Interviewer: The target is a Balneolaceae protein annotated as nicotinic acid mononucleotide adenyltransferase, possibly just one domain of it.

Its sequence is: MKKYIFTLFVFLAATLSTTNAQQTITSTENEKKVTHVIGNHYDVVYTDEEGNVLQKGQYFKVGERLKPHGIWKLYDHNTFELVTTAKYDKGDQLWVETIIDGQKIKIDKYQLLVKRLEDRIAALEKQVNESELE

The starting design, a 91-residue minibinder, is: MSAREKERRILRELEEAAEEIARNPSPNSELVLEVLKVVMKRLRRRIRAGGGPEVSEATARRYRAILRHAIFTYRRGDRPVSDGDDDDALQ

The predicted pose of the binder on its target:
């Protein structure tokens, strides 16, 4: 079970041998559709067997790799409600926003860095103050 | 499996994923771990507060979706160009 969570999104039924079988399996199982737009930009939509959108976003081509890019929207597989919005810059996640219990939780890469630096500065100032009182 | 037990199972899956990501960092690991930390803290609070079976089932589904999305980010979703070119729209 430990490794199958990631594998299920990647290993689609593309292993079936016939064009008609591939089309049928794609229609009855999760399907990922990547469309070249212009230059290095690709659109991607990931659907279930009934055509409901589960994920959508963009890729940007860097060499022989497609990297997540732009705004990605990820949906609940049962209710099809939007769960997560994220922004990528050529594979690097810049921020993520998710909704839990009707509240938005947003984590921004640079705001997280700033907060950690502020916490470190506060801790160092506390250490200096304690050393001066010795 | 009861709805309450499903919540506890997804909490264990979140904890295991966070531990694995921490042991095997990737470019997006820091942000992913922060997301998982916030999510696990909220789920632990909900489990302690309790709720009806319907709420527990809906809650478990939502947190599982968030875990799935975190795993996607951790792996970066990179693909060889050939996989992208196999799309019906490229024929």
């Amino acid at each position: 079970m430990k490794k199958y969570i990631f594998t299920l999104f990647v290993f689609l039924a593309a292993t079936l041998s016939t064009t008609n079988a591939q089309q049928t399996i794609t229609s009855t199982e999760n399907e990922k559709k990547v469309t070249h737009v212009i230059g290095n930009h690709y659109d991607v939509v990931y659907t279930d067997e009934e055509g409901n959108v589960l994920q959508k976003g963009q890729y940007f081509k860097v060499g022989e790799r497609l990297k997540p890019h732009g705004i990605w929207k990820l949906y609940d597989h049962n209710t099809f409600e939007l769960v997560t919005t994220a922004k990528y810059d050529k594979g690097d996640q810049l921020w993520v926003e998710t909704i839990i219990d009707g509240q938005k939780i947003k984590i921004d890469k640079y705001q997280l860095l700033v907060k950690r630096l502020e916490d470190r500065i506060a801790a160092l100032e506390k250490q200096v103050n304690e050393s001066e009182l010795e | 499996m009861s709805a309450r037990e499903k919540e506890r199972r997804i909490l264990r899956e979140l904890e295991e994923a966070a531990e694995e990501i921490a042991r095997n960092p990737s470019p997006n690991s820091e942000l992913v771990l922060e997301v998982l930390k916030v999510v696990m803290k909220r789920l632990r609070r909900r489990i302690r507060a309790g709720g009806g079976p319907e709420v527990s089932e809906a809650t478990a589904r939502r947190y599982r979706a968030i875990l799935r999305h975190a795993i996607f980010t951790y792996r970066r979703g990179d693909r060889p160009v050939s996989d992208g070119d196999d799309d019906d729209a490229l024929q």

What is the site like?

Designer: It is mostly a surface of strands, with a helix at one side. The binder's second helix lies against target Ile105, Ile107 and Leu112, its third helix crosses Ile100, Val83 and Leu74, and the following loop runs along Glu64 to Lys67. All structures and binding effects here are computed, not measured.

Interviewer: Each trial is compared with the baseline, the best design so far. Is the Thr73Gln variant predicted to be the better binder?

Designer: Yes, predicted far better, and it becomes the baseline. In the third helix, Thr73 hydrogen-bonds to target Tyr88 and rests against Gln93. Glutamine hydrogen-bonds to Gln93 instead. The binder shifts, bringing its Leu31 against target Trp95 and letting its His69 bond to the backbone of target Tyr75. The longer amide may allow both helices to sit more favorably.

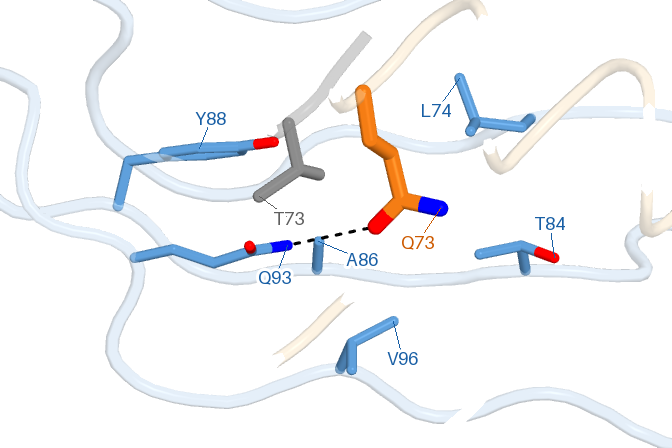
Thr73Gln, with the old side chain gray, the new one orange, and target residues including Tyr88 and Gln93 blue. Throughout, dashed lines are the polar contacts of just the one model drawn; the discussion ignores those that don't recur across predictions.

Interviewer: Judge Arg62His: does predicted binding drop?

Designer: No, it holds steady, and the baseline stays. This third-helix arginine forms salt bridges with target Asp76 and Glu81. Histidine loses them but keeps the contact with Val83 and the hydrogen bond to the Ile99 backbone. The bridges may be dispensable, or offset in the shifted pose, where binder Asp78 pairs with target Lys67.

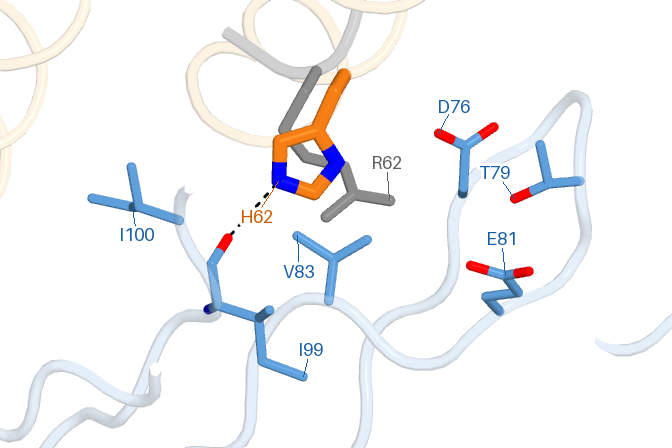
Arg62His with target Asp76, Glu81, Val83 and Ile99.

Interviewer: How would you tag Val81Glu: better, worse or tie?

Designer: A predicted tie, so valine stays. In the binder's loop, Val81 nestles among target Lys61, Glu64, Arg65 and Leu66, bonding backbone to backbone with Glu64. With glutamate the pose moves and this position has no lasting partner. The contacts don't explain why that costs so little.

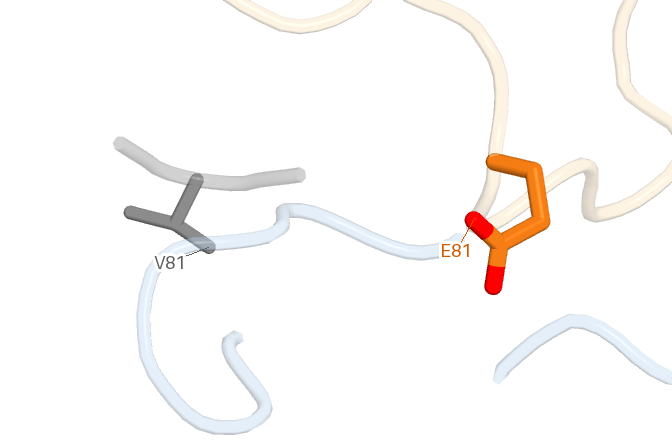
Val81Glu, with the old binder laid onto the new pose and no target residue near enough to draw.

Interviewer: Is Ala89Trp expected to bind better?

Designer: No, it is predicted comparable and is not kept. Near the end of the binder's tail, either residue touches target Val34, and tryptophan adds a backbone hydrogen bond with His36. Losses elsewhere, including binder Leu31 against target Trp95, may cancel that gain.

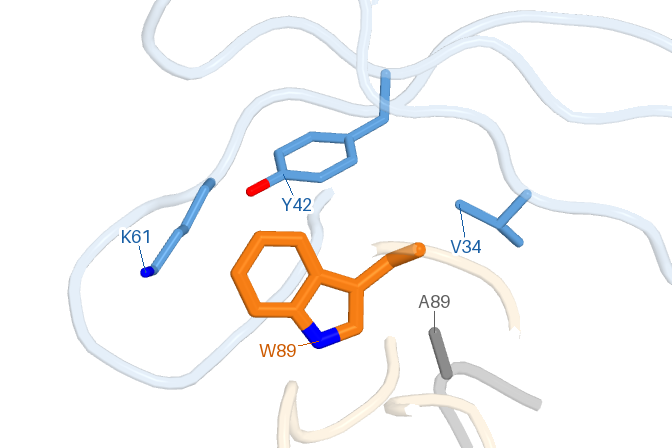
Ala89Trp with target Val34, Tyr42 and Lys61, the old binder laid onto the new pose.

Interviewer: Does modelled binding drop with Val81Ile/Leu90Val?

Designer: No, it stays level, and the baseline stands. Isoleucine retains the backbone bond to target Glu64 and the contact with Leu66, though not valine's other packing. Binder position 90 has no settled partner with either residue. Together, these conservative substitutions appear tolerated.

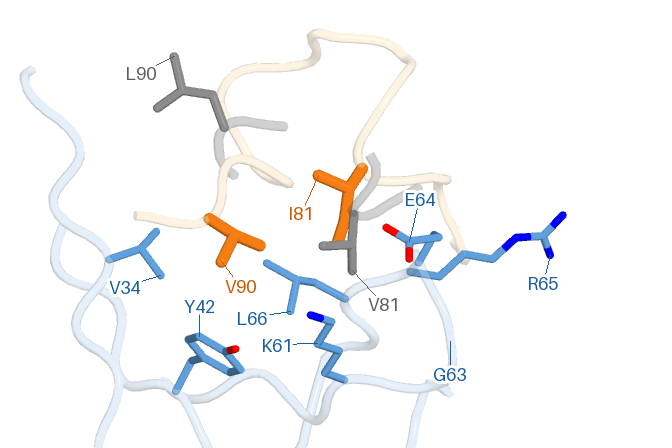
Val81Ile/Leu90Val with target Val34, Lys61, Glu64 and Leu66.

Interviewer: Better, worse or tie for Tyr63His?

Designer: Predicted far worse, so tyrosine stays. From the third helix, Tyr63 lies against target Ile100. The histidine variant cannot be placed reliably on the target, so there are no new contacts to read. My inference is that a smaller, more polar ring covers this hydrophobic spot poorly, or supports the binder's own fold less well.

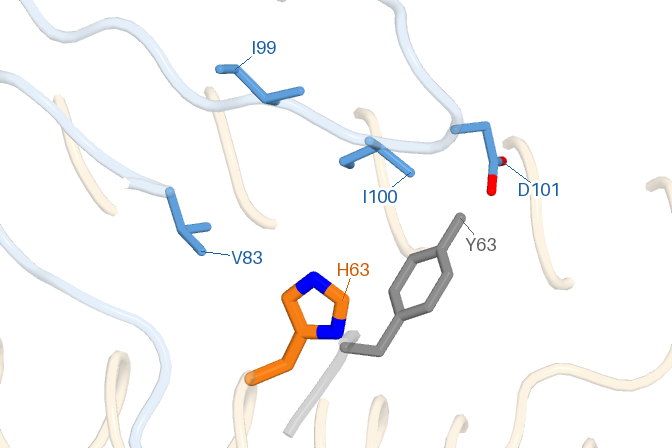
Tyr63His laid onto the earlier design's pose, with target Val83, Ile99, Ile100 and Asp101.

Interviewer: Is Glu34Asn predicted to be the better binder?

Designer: No, predicted worse, and it is set aside. Both residues reach target Ile107 and Leu112 from the second helix, but the binder moves and its Glu30 stops resting against target Arg116. Removing a negative charge near that arginine may matter, as may asparagine's weaker preference for helices.

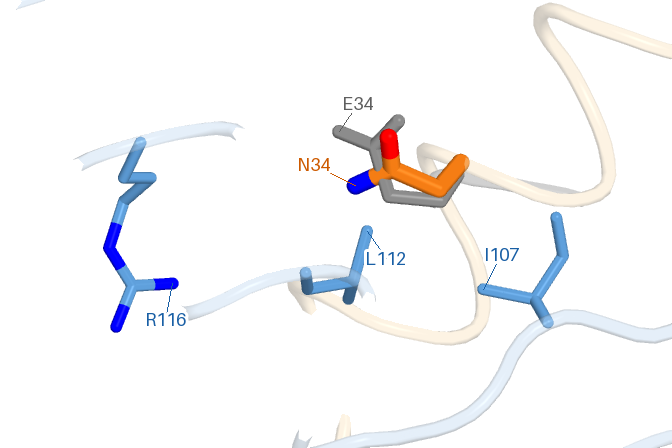
Glu34Asn with target Ile107, Leu112 and Arg116.

Interviewer: Judge Arg42Val: does computed binding fall?

Designer: Yes, it falls, so arginine stays. From the second helix, Arg42 makes a salt bridge with target Asp101 and a hydrogen bond to Gln103. Valine only touches Asp101, and the pose changes. A purely nonpolar side chain seems a poor neighbor for this charged, polar patch.

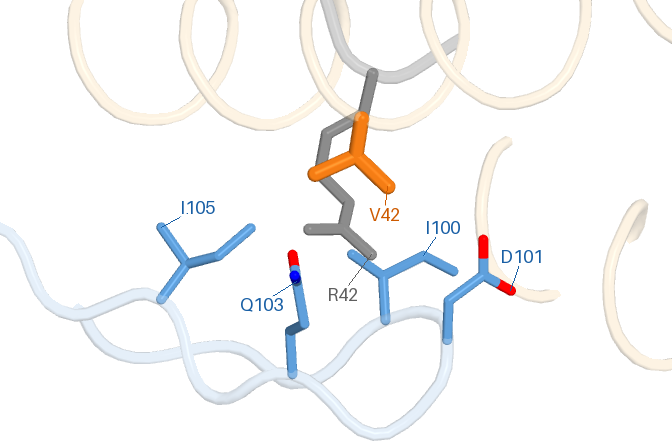
Arg42Val with target Ile100, Asp101, Gln103 and Ile105.

Interviewer: Which tag fits Val81Lys: better, worse or tie?

Designer: Worse, by prediction, and it is not kept. The binder shifts, and valine's loop contacts give way to a backbone hydrogen bond with target Arg65. Glutamate also gives up those contacts yet ties, so their loss alone is no explanation. Lysine may be repelled by target Lys61 and Arg65, and this variant also loses helix contacts with target Tyr46, Trp95 and Arg116.

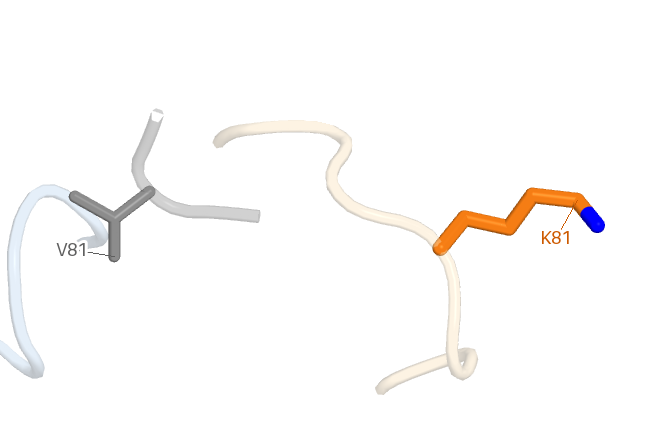
Val81Lys, with the old binder laid onto the new pose and no target residue within drawing range.

Interviewer: Is Arg76Leu expected to improve binding?

Designer: Yes, predicted better, and it joins Gln73 in the baseline. Just past the third helix, Arg76 touches target Trp72. Leucine keeps that contact and adds Pro68 and Tyr88, while binder Asp78 gains a salt bridge with target Lys67. The patch of rings probably suits a compact hydrophobic side chain better than a charged one.

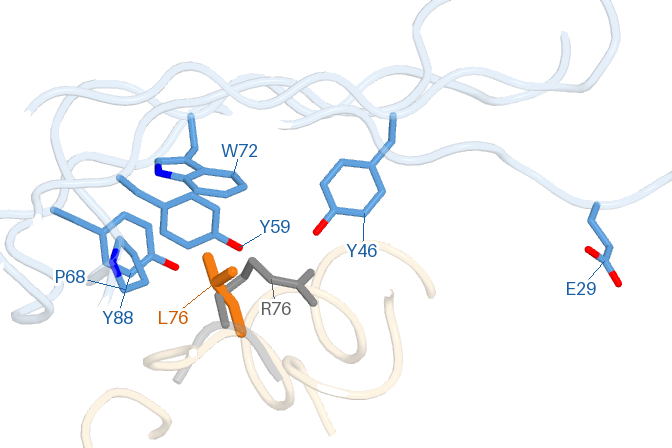
Arg76Leu with target Pro68, Trp72 and Tyr88.

Interviewer: Does predicted binding drop with Phe72Glu?

Designer: No, it holds, leaving the baseline unchanged. Phe72, in the third helix, sits against target Tyr46, Gln55, Trp72 and Leu74. Glutamate trades all that for a hydrogen bond to Gln55. The polar bond may compensate, or the ring may contribute less than its snug fit suggests.

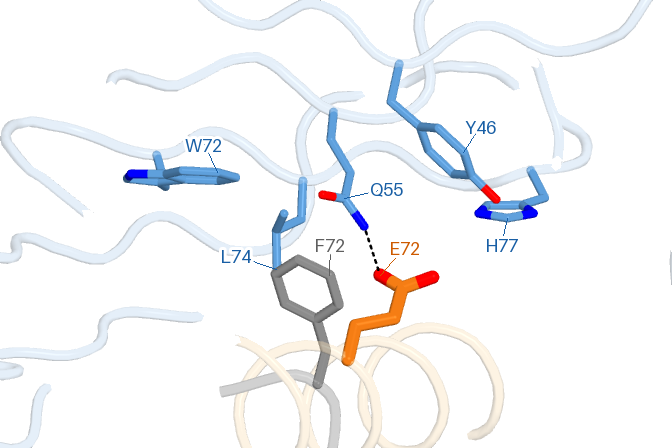
Phe72Glu with target Tyr46, Gln55, Trp72 and Leu74.

Interviewer: Tag Phe72Ile/Asp78Tyr: better, worse or tie?

Designer: Predicted worse, so neither is carried forward. Isoleucine keeps target Gln55 and Leu74 but loses Tyr46 and Trp72. In the loop, tyrosine gives up aspartate's salt bridge to target Lys67 and backbone hydrogen bond with Arg65. The pose shifts, and binder Arg79 loses its backbone pairing with target Leu66. Since position 72 tolerates glutamate, I suspect the loop substitution, but neither is tested alone.

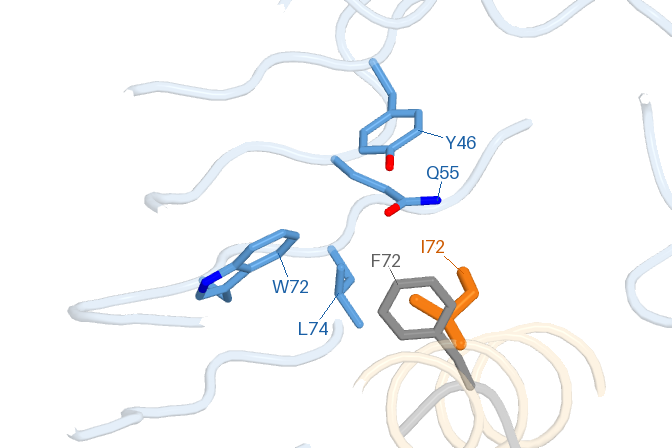
Phe72Ile with target Tyr46, Gln55, Trp72 and Leu74.

Interviewer: Is Asp85Asn/Leu90Met predicted to bind better?

Designer: No, predicted comparable, and the baseline remains. Both sit in the binder's tail. Position 85 goes from grazing target Val34 to grazing Lys32, and methionine brushes Phe6 where leucine has no stable partner. Such faint contacts probably count for little.

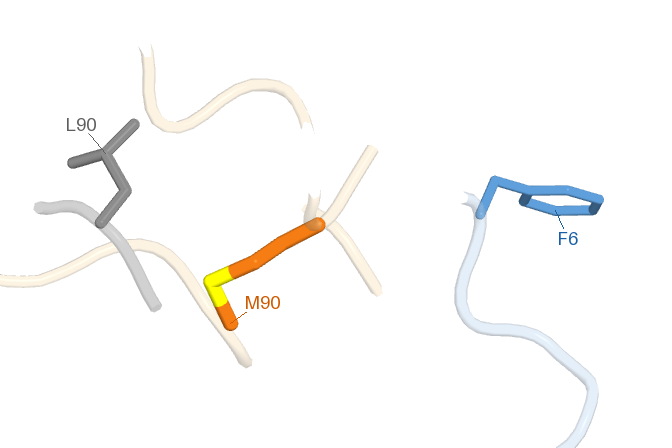
Leu90Met with target Phe6, the old binder laid onto the new pose.

Interviewer: Judge Arg42Thr/Arg61Leu: does modelled binding weaken?

Designer: No, it holds steady, and neither is adopted. Threonine loses the bonds to target Asp101 and Gln103, while leucine in the third helix only skims target Asn78, which Arg61 rests against. Binder Arg62 trades its bond to the target's Ile99 backbone for a salt bridge with Asp76. So Arg42 is not indispensable. Threonine's polarity may suit this patch better than valine does, but the second substitution and the newer baseline cloud the comparison.

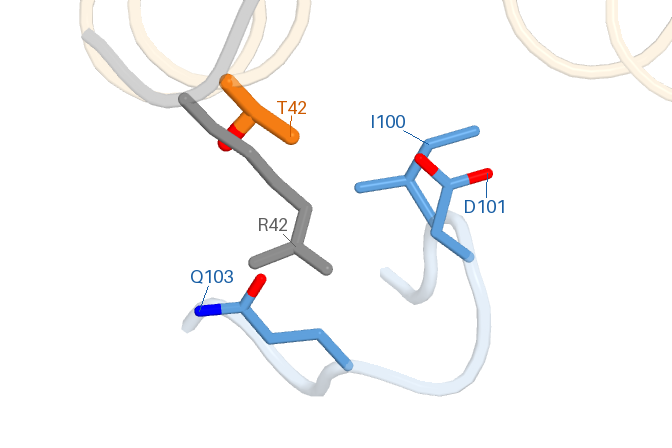
Arg42Thr with target Ile100, Asp101 and Gln103.

Interviewer: Better, worse or tie for Arg61Lys/Arg68Phe?

Designer: A computed tie, so both third-helix arginines stay. Lysine hardly reaches target Asn78, and phenylalanine leans on His77 as Arg68 does. The pose shifts, with binder Arg62 again swapping target Ile99 for Asp76. Neither substituted position appears to need arginine specifically.

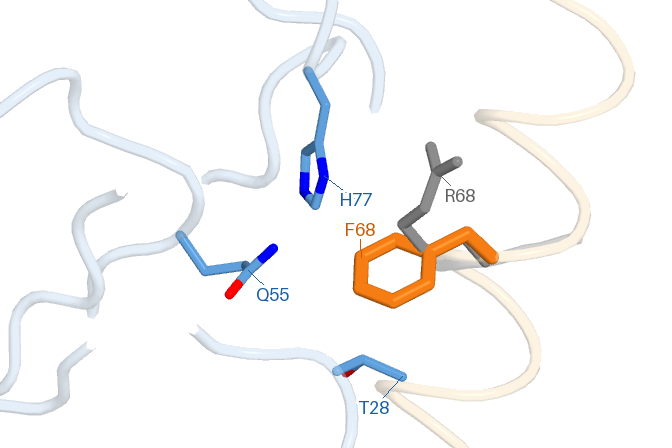
Arg68Phe with target Thr28, Gln55 and His77.

Interviewer: Is Val35Leu/Thr59Asn predicted to be the better binder?

Designer: Yes, predicted better, and both enter the baseline. In the second helix, leucine meets target Val96 and Ile107, just as valine does. Position 59, in the third helix, only grazes target Asp101 either way. Binder Val39 gains contact with target Ile100, while some packing is lost, including binder Leu31 on target Val96. The larger leucine may fill this hydrophobic space better, but the credit belongs to the pair.

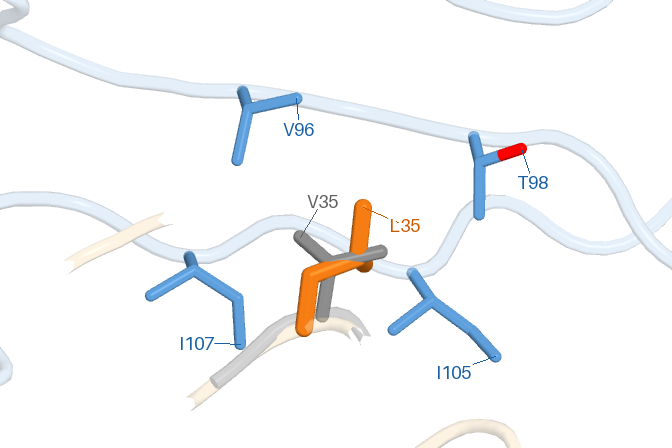
Val35Leu with target Val96, Thr98, Ile105 and Ile107, the old binder laid onto the new pose.

Interviewer: Which design comes out best overall?

Designer: The one carrying Val35Leu/Thr59Asn/Thr73Gln/Arg76Leu. It is predicted to bind far better than the start, with a confidently modelled interface.

Its sequence is: MSAREKERRILRELEEAAEEIARNPSPNSELVLELLKVVMKRLRRRIRAGGGPEVSEANARRYRAILRHAIFQYRLGDRPVSDGDDDDALQ

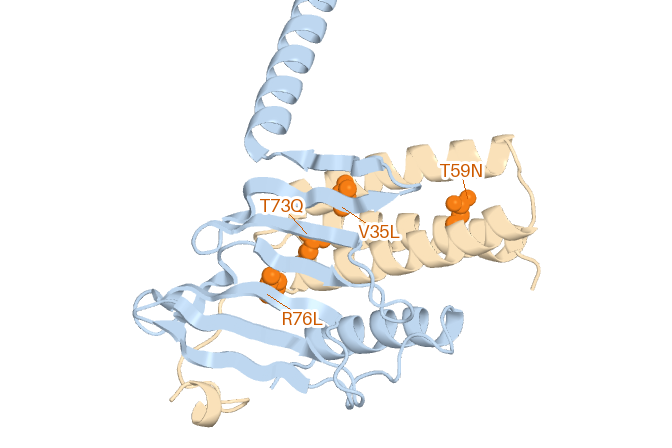
The whole final complex, with the target pale blue, the binder pale orange and the side chains that differ from the start as orange spheres.

Interviewer: What does this target want from a binder?

Designer: The predictions favor hydrophobic side chains over its nonpolar patches: binder Tyr63 on target Ile100, binder Leu76 among target Pro68, Trp72 and Tyr88, and binder Leu35, introduced together with Asn59, against target Val96 and Ile107. They also favor well-placed polar groups, above all binder Gln73 bonding to target Gln93. Around these, the favored design matches charges, pairing binder Glu34, Arg42 and Asp78 with target Arg116, Asp101 and Lys67 respectively, while its loop backbone bonds to target Glu64 and Leu66.

Binder positions 61, 62, 68 and 72 and the tail accept some substitutions without predicted gain. The predictions argue against histidine at 63 most strongly, and also against asparagine at 34, valine at 42, lysine at 81, and isoleucine at 72 combined with tyrosine at 78.